# Recognition of a staphylococcal acetyltransferase by a minibinder

The target is a putative maltose O-acetyltransferase from Staphylococcus, or one domain of it. Its site comprises an N-terminal strand and loop, a neighbouring aromatic patch, and a helical flank with exposed polar groups.

Target sequence: MKKEFDPQHGFYYNPQDDELIAARRQAHIFRTQINNADSIDKRHAIVKDVFAHTSESFYIEPTIYFDYGTNISVGDNFYVNANSTWLDAATITIGNNVKIGPNVQLITINHPLDPDERRTGIEYAAPIVVEDDVWIGAGVIILPGITIGQGATIAAGSIVTKNVPARTVVGGNPAKMIKQL

The 75-residue starting binder: MREKELTAAEFIKYLRRAYEKAIRAMLRRSRKRGESERAIRRKEAVIEAFEKAHIRYAREYAEDDDDGDFVVRED

Computed backbone of the complex, before any changes:
Amino acid sequence: MKKEFDPQHGFYYNPQDDELIAARRQAHIFRTQINNADSIDKRHAIVKDVFAHTSESFYIEPTIYFDYGTNISVGDNFYVNANSTWLDAATITIGNNVKIGPNVQLITINHPLDPDERRTGIEYAAPIVVEDDVWIGAGVIILPGITIGQGATIAAGSIVTKNVPARTVVGGNPAKMIKQL
Amino acid sequence: MREKELTAAEFIKYLRRAYEKAIRAMLRRSRKRGESERAIRRKEAVIEAFEKAHIRYAREYAEDDDDGDFVVRED
């Protein structure tokens, strides 16, 4: 089977490369500073230094976890509630006016299904895109390579395994269309 | 989206161009925001680390597969 090798769509890599280990150690330091910051301004100043891009108007509730942080971009009027997880080996791009509930996981990585291949440490990474005006409910999990279309709503607790069309409401595990807006 | 098949050499060239473009875009954004040199160097280093890891895997994959074919998607 042919492998996809495209940083815009997905790629295989070994996260045990020394440079990537060092990058994740730096991310740990920044996560500690963000999650223990004693003011909103201090927290958000550190986020601005870490993320690939932020706007001037965003709000991130601690606690936040990210693998690198440097592959995350967020737009204007972005809000995310507590206990978010951002496995950003591939890019995670959040548009404007997005609201994310607590305990949401944005996961850009997978492991091979074949155990022999998985033992090598190889991972697959594919980007996540959340377009403008999306609302993601509490406890949602978004899998690698997913685009959530403009204005969509993801019901709490959903497992999103396929792209979500603009202005739809999806829910469940796996998430399926509930309503067209 | 269209798929395009590349040889290993063509794909590695594609990867280098893609990561060079990513670094230029990061630099433009970070300089516009007035980020410190330390923050910029860290972001650049992570992008370069992924480039190296991506190229290494592509080479290892070509050695394991006689076809050596690589697939990219055009947007």

The binder lays its second helix across the site, while its first helix and two strands gather around the target's N-terminal segment. All structures and shifts in binding are computed, and none has been checked by experiment. Each variant is made from, and compared with, the baseline, the best design so far.

## The target's N-terminal loop and its surroundings

The first change, A22→K, replaces a first-helix alanine that has no lasting target contact. Interaction is predicted to be favoured, and the variant becomes the baseline. The lysine only grazes target P7 and T91, while binder R33 shifts its hydrogen bonding toward target T54. These contacts do not clearly explain the gain.

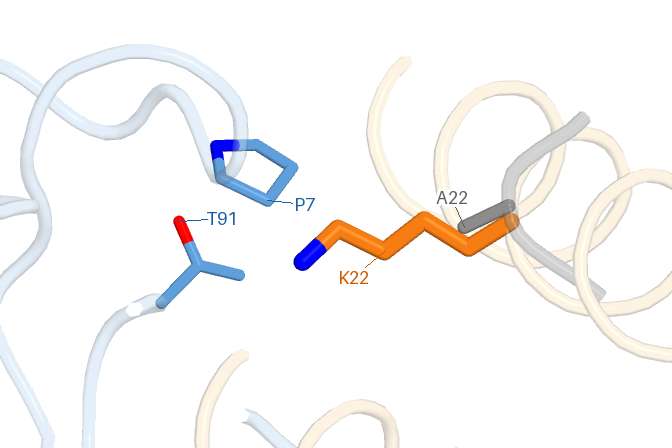
A22→K near target P7 and T91, with the old side chain gray, the new one orange and target residues blue. Each close-up shows one of several predicted models, with close polar atoms joined by dashes; only those that persist from model to model count as bonds in the text.

H54→Q replaces a second-helix histidine resting against target F5 and F11. The complex is expected to form much more readily, and the change is kept. Glutamine retains only the contact with target F11, so added packing is no explanation. A flexible, neutral amide may simply fit here more easily than a rigid ring.

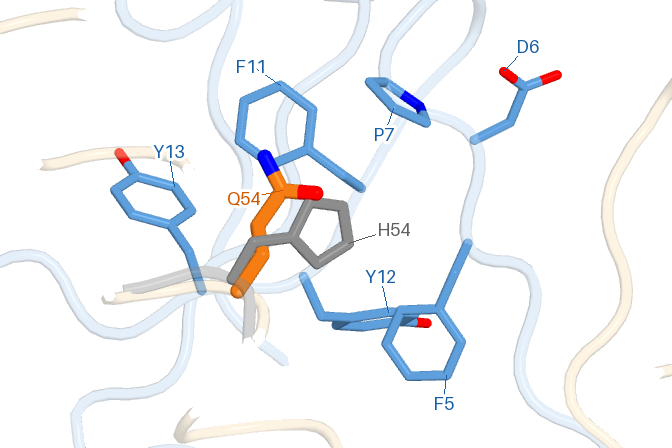
H54→Q beside target F5, P7 and F11.

V46→S, A49→V, R56→W and R73→S come together. The valine touches target A23 and Y68, the alanine target E19 and L20, and the arginines pair with target D17 and E4, respectively. In predicted binding the variant is far inferior, and it is discarded. It cannot be placed reliably on the target. Removing salt bridges is a plausible cause, though no change is isolated.

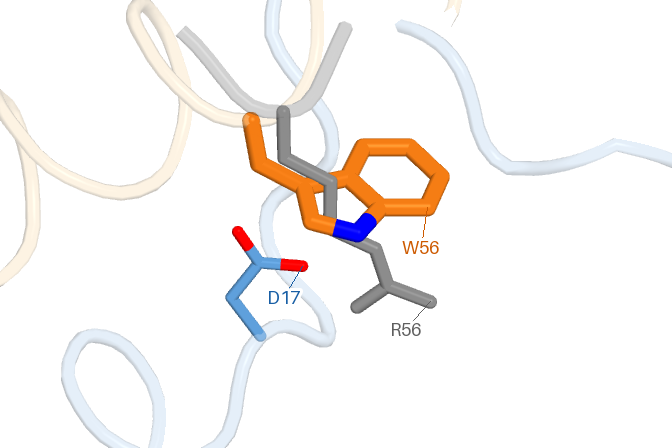
R56→W near target D17, superposed on the baseline pose.

## Along the second helix

R42→Y accompanies D65→N. The arginine lies against target Q26 and F30 and hydrogen-bonds to the backbone of target Y68; the loop aspartate makes no lasting contact. Computed affinity goes up, and both changes are carried forward. The tyrosine keeps those contacts, adds a bond to the backbone of target A23, and nestles against target A23, A27 and T70. Binder N65 remains unengaged, so the ring's broader fit is the likelier, though unproven, explanation.

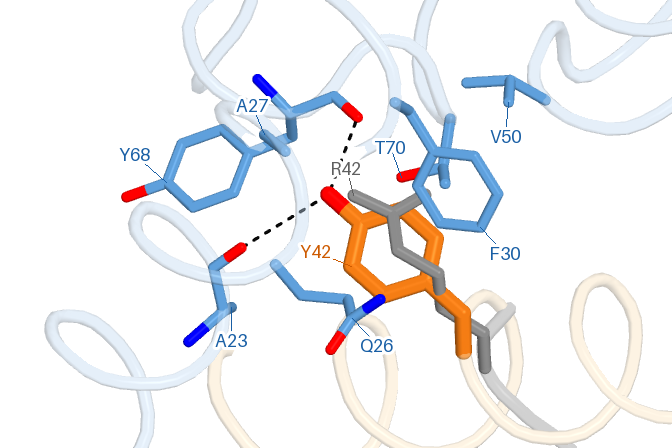
R42→Y among target A23, Q26, A27, F30, Y68 and T70.

Next come F11→M, A18→W and A53→S. Binder F11 touches target F5, binder A18 has no steady partner, and binder A53 brushes target Y13, D17 and L20. The binder is predicted to bind more avidly, and all three changes stay. Methionine still meets target F5, tryptophan covers target P7 and Q8, and serine hydrogen-bonds to target D17 and the N14 backbone. Both ring-on-proline packing and the small polar donor may contribute.

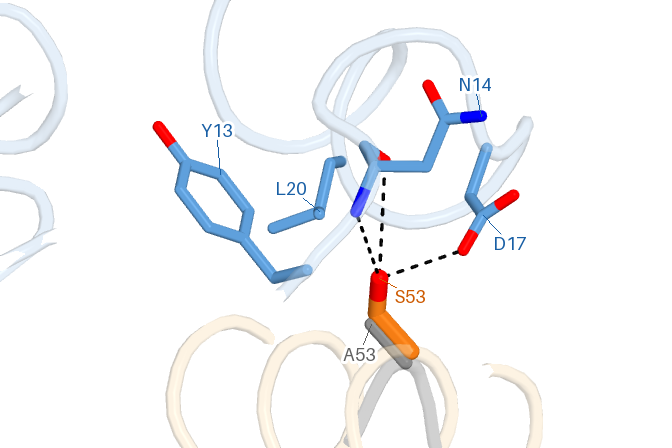
A53→S beside target Y13, N14, D17 and L20.

Another variant combines V46→I, Q54→R, F70→N and R73→Y. The valine touches target Y68, the glutamine target F5 and F11, and the phenylalanine target K3 and F5; the arginine engages target E4, D6 and H9. Modelled interaction is strongly disfavoured, so the baseline stands. Binder I46 and R54 find additional partners, but on the second strand N70 disengages and Y73 loses the salt bridge to target E4. The strand's losses may outweigh any gains.

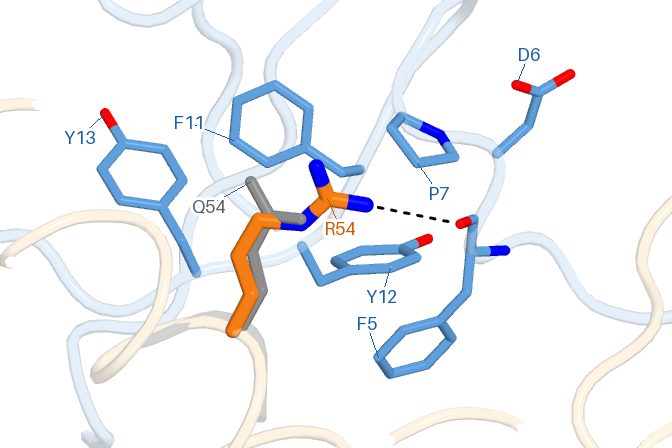
Q54→R beside target F5, P7 and F11.

## The interhelical loop, paired strand and aromatic patch

S36→L alters the loop between the binder's helices, where serine hydrogen-bonds to target D49 through both backbone and side chain. The complex is expected to form far less readily, and serine is retained. Leucine finds no steady partner, and the binder sits differently on the target. The serine's bonds probably help position this end of the binder.

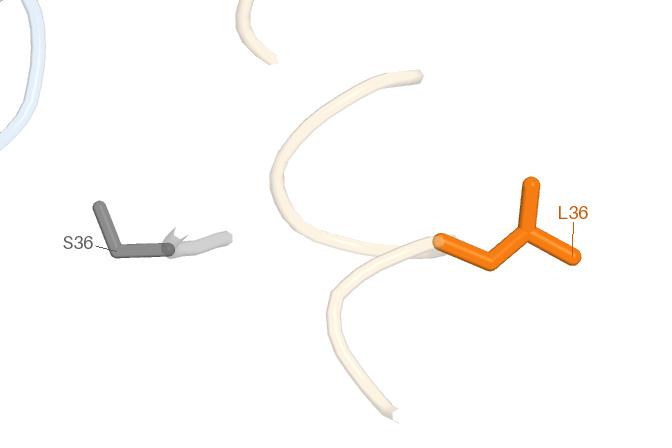
S36→L, with the baseline binder superposed on the variant's pose.

E35→K, in the same loop, joins G68→I, D69→L and V71→I in the second strand. The glutamate lies against target D49, and the glycine skims target M1. The aspartate and valine pair with the target backbone at M1, K3 and F5, the valine also touching target K2 and E4. Predicted binding is superior, making this the new baseline. Lysine bonds to the backbone of target K48 and F51, the isoleucines extend packing along target M1 to E4, and strand pairing persists. Fuller packing and removal of a like charge beside target D49 may each help.

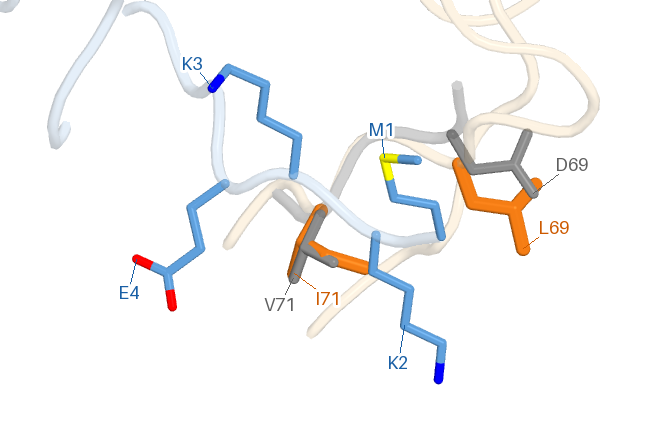
V71→I and D69→L along target M1, K2, K3 and E4.

M11→I, R33→N, F50→M and Y57→E span both helices. The methionine touches target F5, and the arginine bonds to target H53 and T54. The phenylalanine sits among target F11, Y13, L20, Y68 and A89, and the tyrosine against target K3, F5, Y12 and I122. Computed affinity holds about steady, and the baseline is unchanged. Binder I11 and N33 largely withdraw, but M50 and E57 keep most of the packing. Binder Y61 newly reaches target Y12 and I122, perhaps compensating.

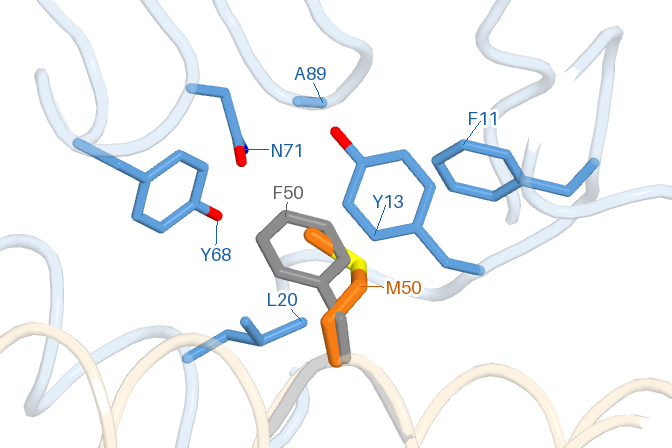
F50→M among target F11, Y13, L20, Y68 and A89.

V72→I enlarges a second-strand residue that rests on target D6. The variant is expected to bind much as before and is not adopted. Isoleucine makes the same contact, so its extra carbon apparently adds little.

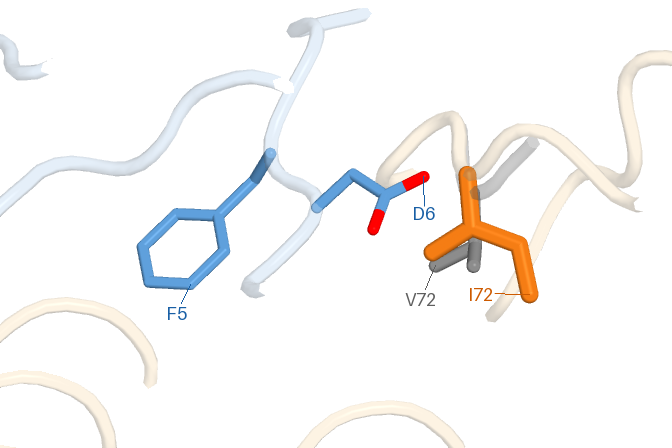
V72→I beside target F5 and D6.

K35→L replaces the loop lysine that touches target D49 and bonds to the backbone of target K48 and F51. Predicted interaction is essentially unaffected, and lysine stays. Leucine keeps the packing without the hydrogen bonds, suggesting that those bonds contribute little net stability.

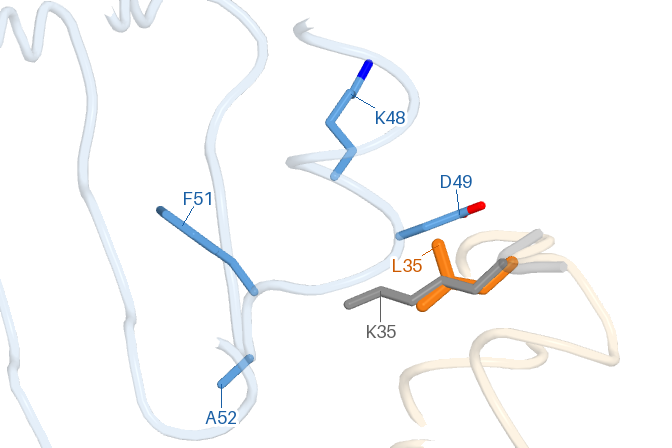
K35→L near target K48, D49 and F51.

## The two flanks of the interface

W18→L, R73→K and D75→Q surround the target's N-terminal loop. The tryptophan covers target P7 and Q8, the arginine meets target D6 and H9, and the aspartate bonds to target Q8 and H9. The modelled complex forms less readily, and the variant is dropped. Lysine gains a salt bridge to target E4, but leucine reaches only target P7 and glutamine only target Q8. Thinner coverage of the loop may be responsible.

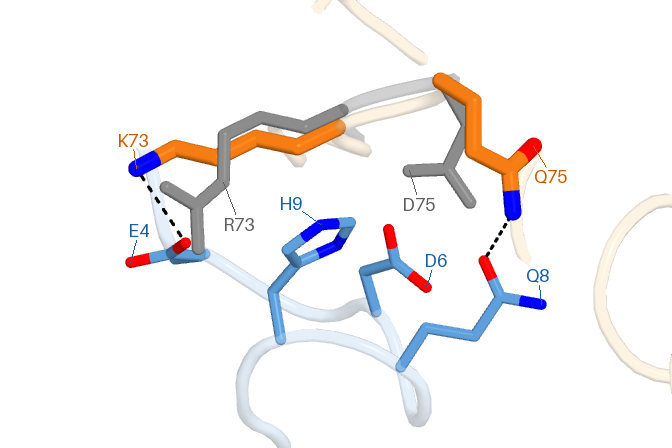
R73→K and D75→Q near target E4, D6, Q8 and H9.

K22→E, K35→R and N65→H follow. Binder K22 grazes target N71, binder K35 engages target K48, D49 and F51, and binder N65 now touches target M1. Predicted binding is on par with the baseline, which is retained. Glutamate has no steady partner, arginine engages only target K48, and histidine still meets target M1. The tolerated reversal suggests that binder position 22 does not require a positive charge.

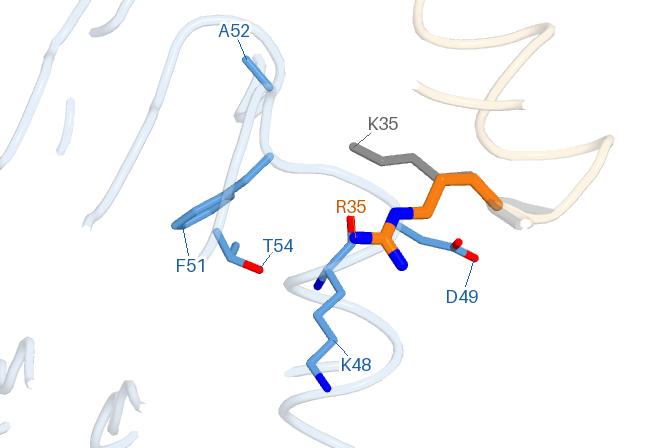
K35→R near target K48, D49 and F51.

S36→Y replaces the serine that hydrogen-bonds to target D49. Computed affinity goes down, so serine remains. Tyrosine leans on target D49 without bonding to it, and neighbouring binder K35 and R38 lose contacts. As with leucine, a bulky side chain seems unable to reproduce serine's close polar fit.

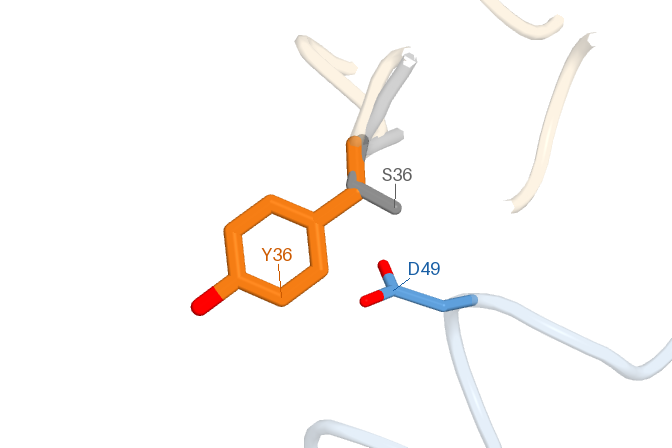
S36→Y beside target D49.

L15→F and Y19→Q alter the first helix, where leucine touches target F5 and P7, and tyrosine target P7. The variant is predicted to bind far less avidly and is set aside. Phenylalanine keeps leucine's partners, but glutamine leaves the proline, and binder L69 loses its backbone pairing with target M1. Lost ring packing, crowding by phenylalanine, or both could be the cause.

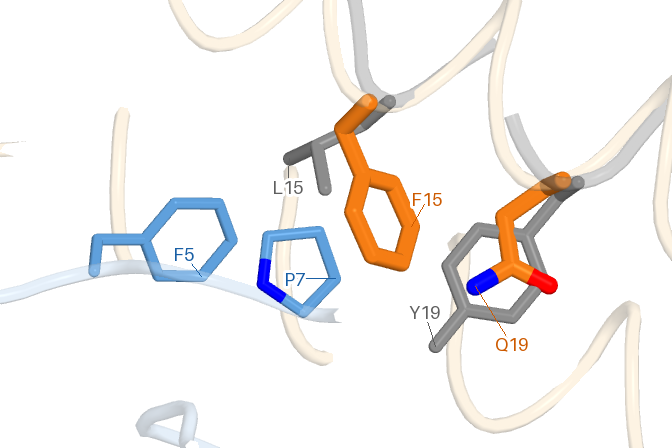
L15→F and Y19→Q beside target F5 and P7.

## The interface as a whole

The best design, predicted to bind far better than the start, carries F11→M, A18→W, A22→K, E35→K, R42→Y, A53→S, H54→Q, D65→N, G68→I, D69→L and V71→I.

Its sequence: MREKELTAAEMIKYLRRWYEKKIRAMLRRSRKRGKSERAIRYKEAVIEAFEKSQIRYAREYAEDNDDILFIVRED

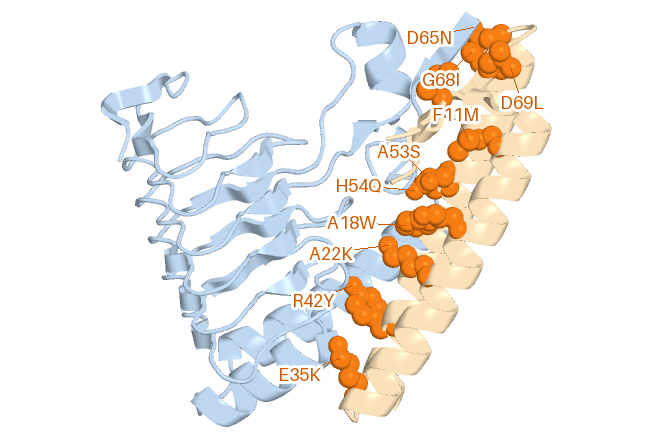
The final complex, with the target pale blue, the binder pale orange and side chains that differ from the start as orange spheres.

The predictions favour a binder that encloses target F5 and P7 with nonpolar and aromatic side chains at positions 11, 15, 18, 19 and 70, and pairs a hydrophobic strand with the target's N terminus. Along the binder's second helix they favour tyrosine at 42, a large hydrophobic residue at 50, a small hydrogen-bond donor at 53 and, most clearly, glutamine at 54. In the binder's loop they favour serine at 36, facing target D49, whereas position 35 tolerates lysine, arginine or leucine.

The predictions argue against bulky side chains at binder position 36. Less certainly, because these changes come in groups, they also discourage removing the binder's rings at 18, 19 and 70, its arginines at 56 and 73, or its aspartate at 75.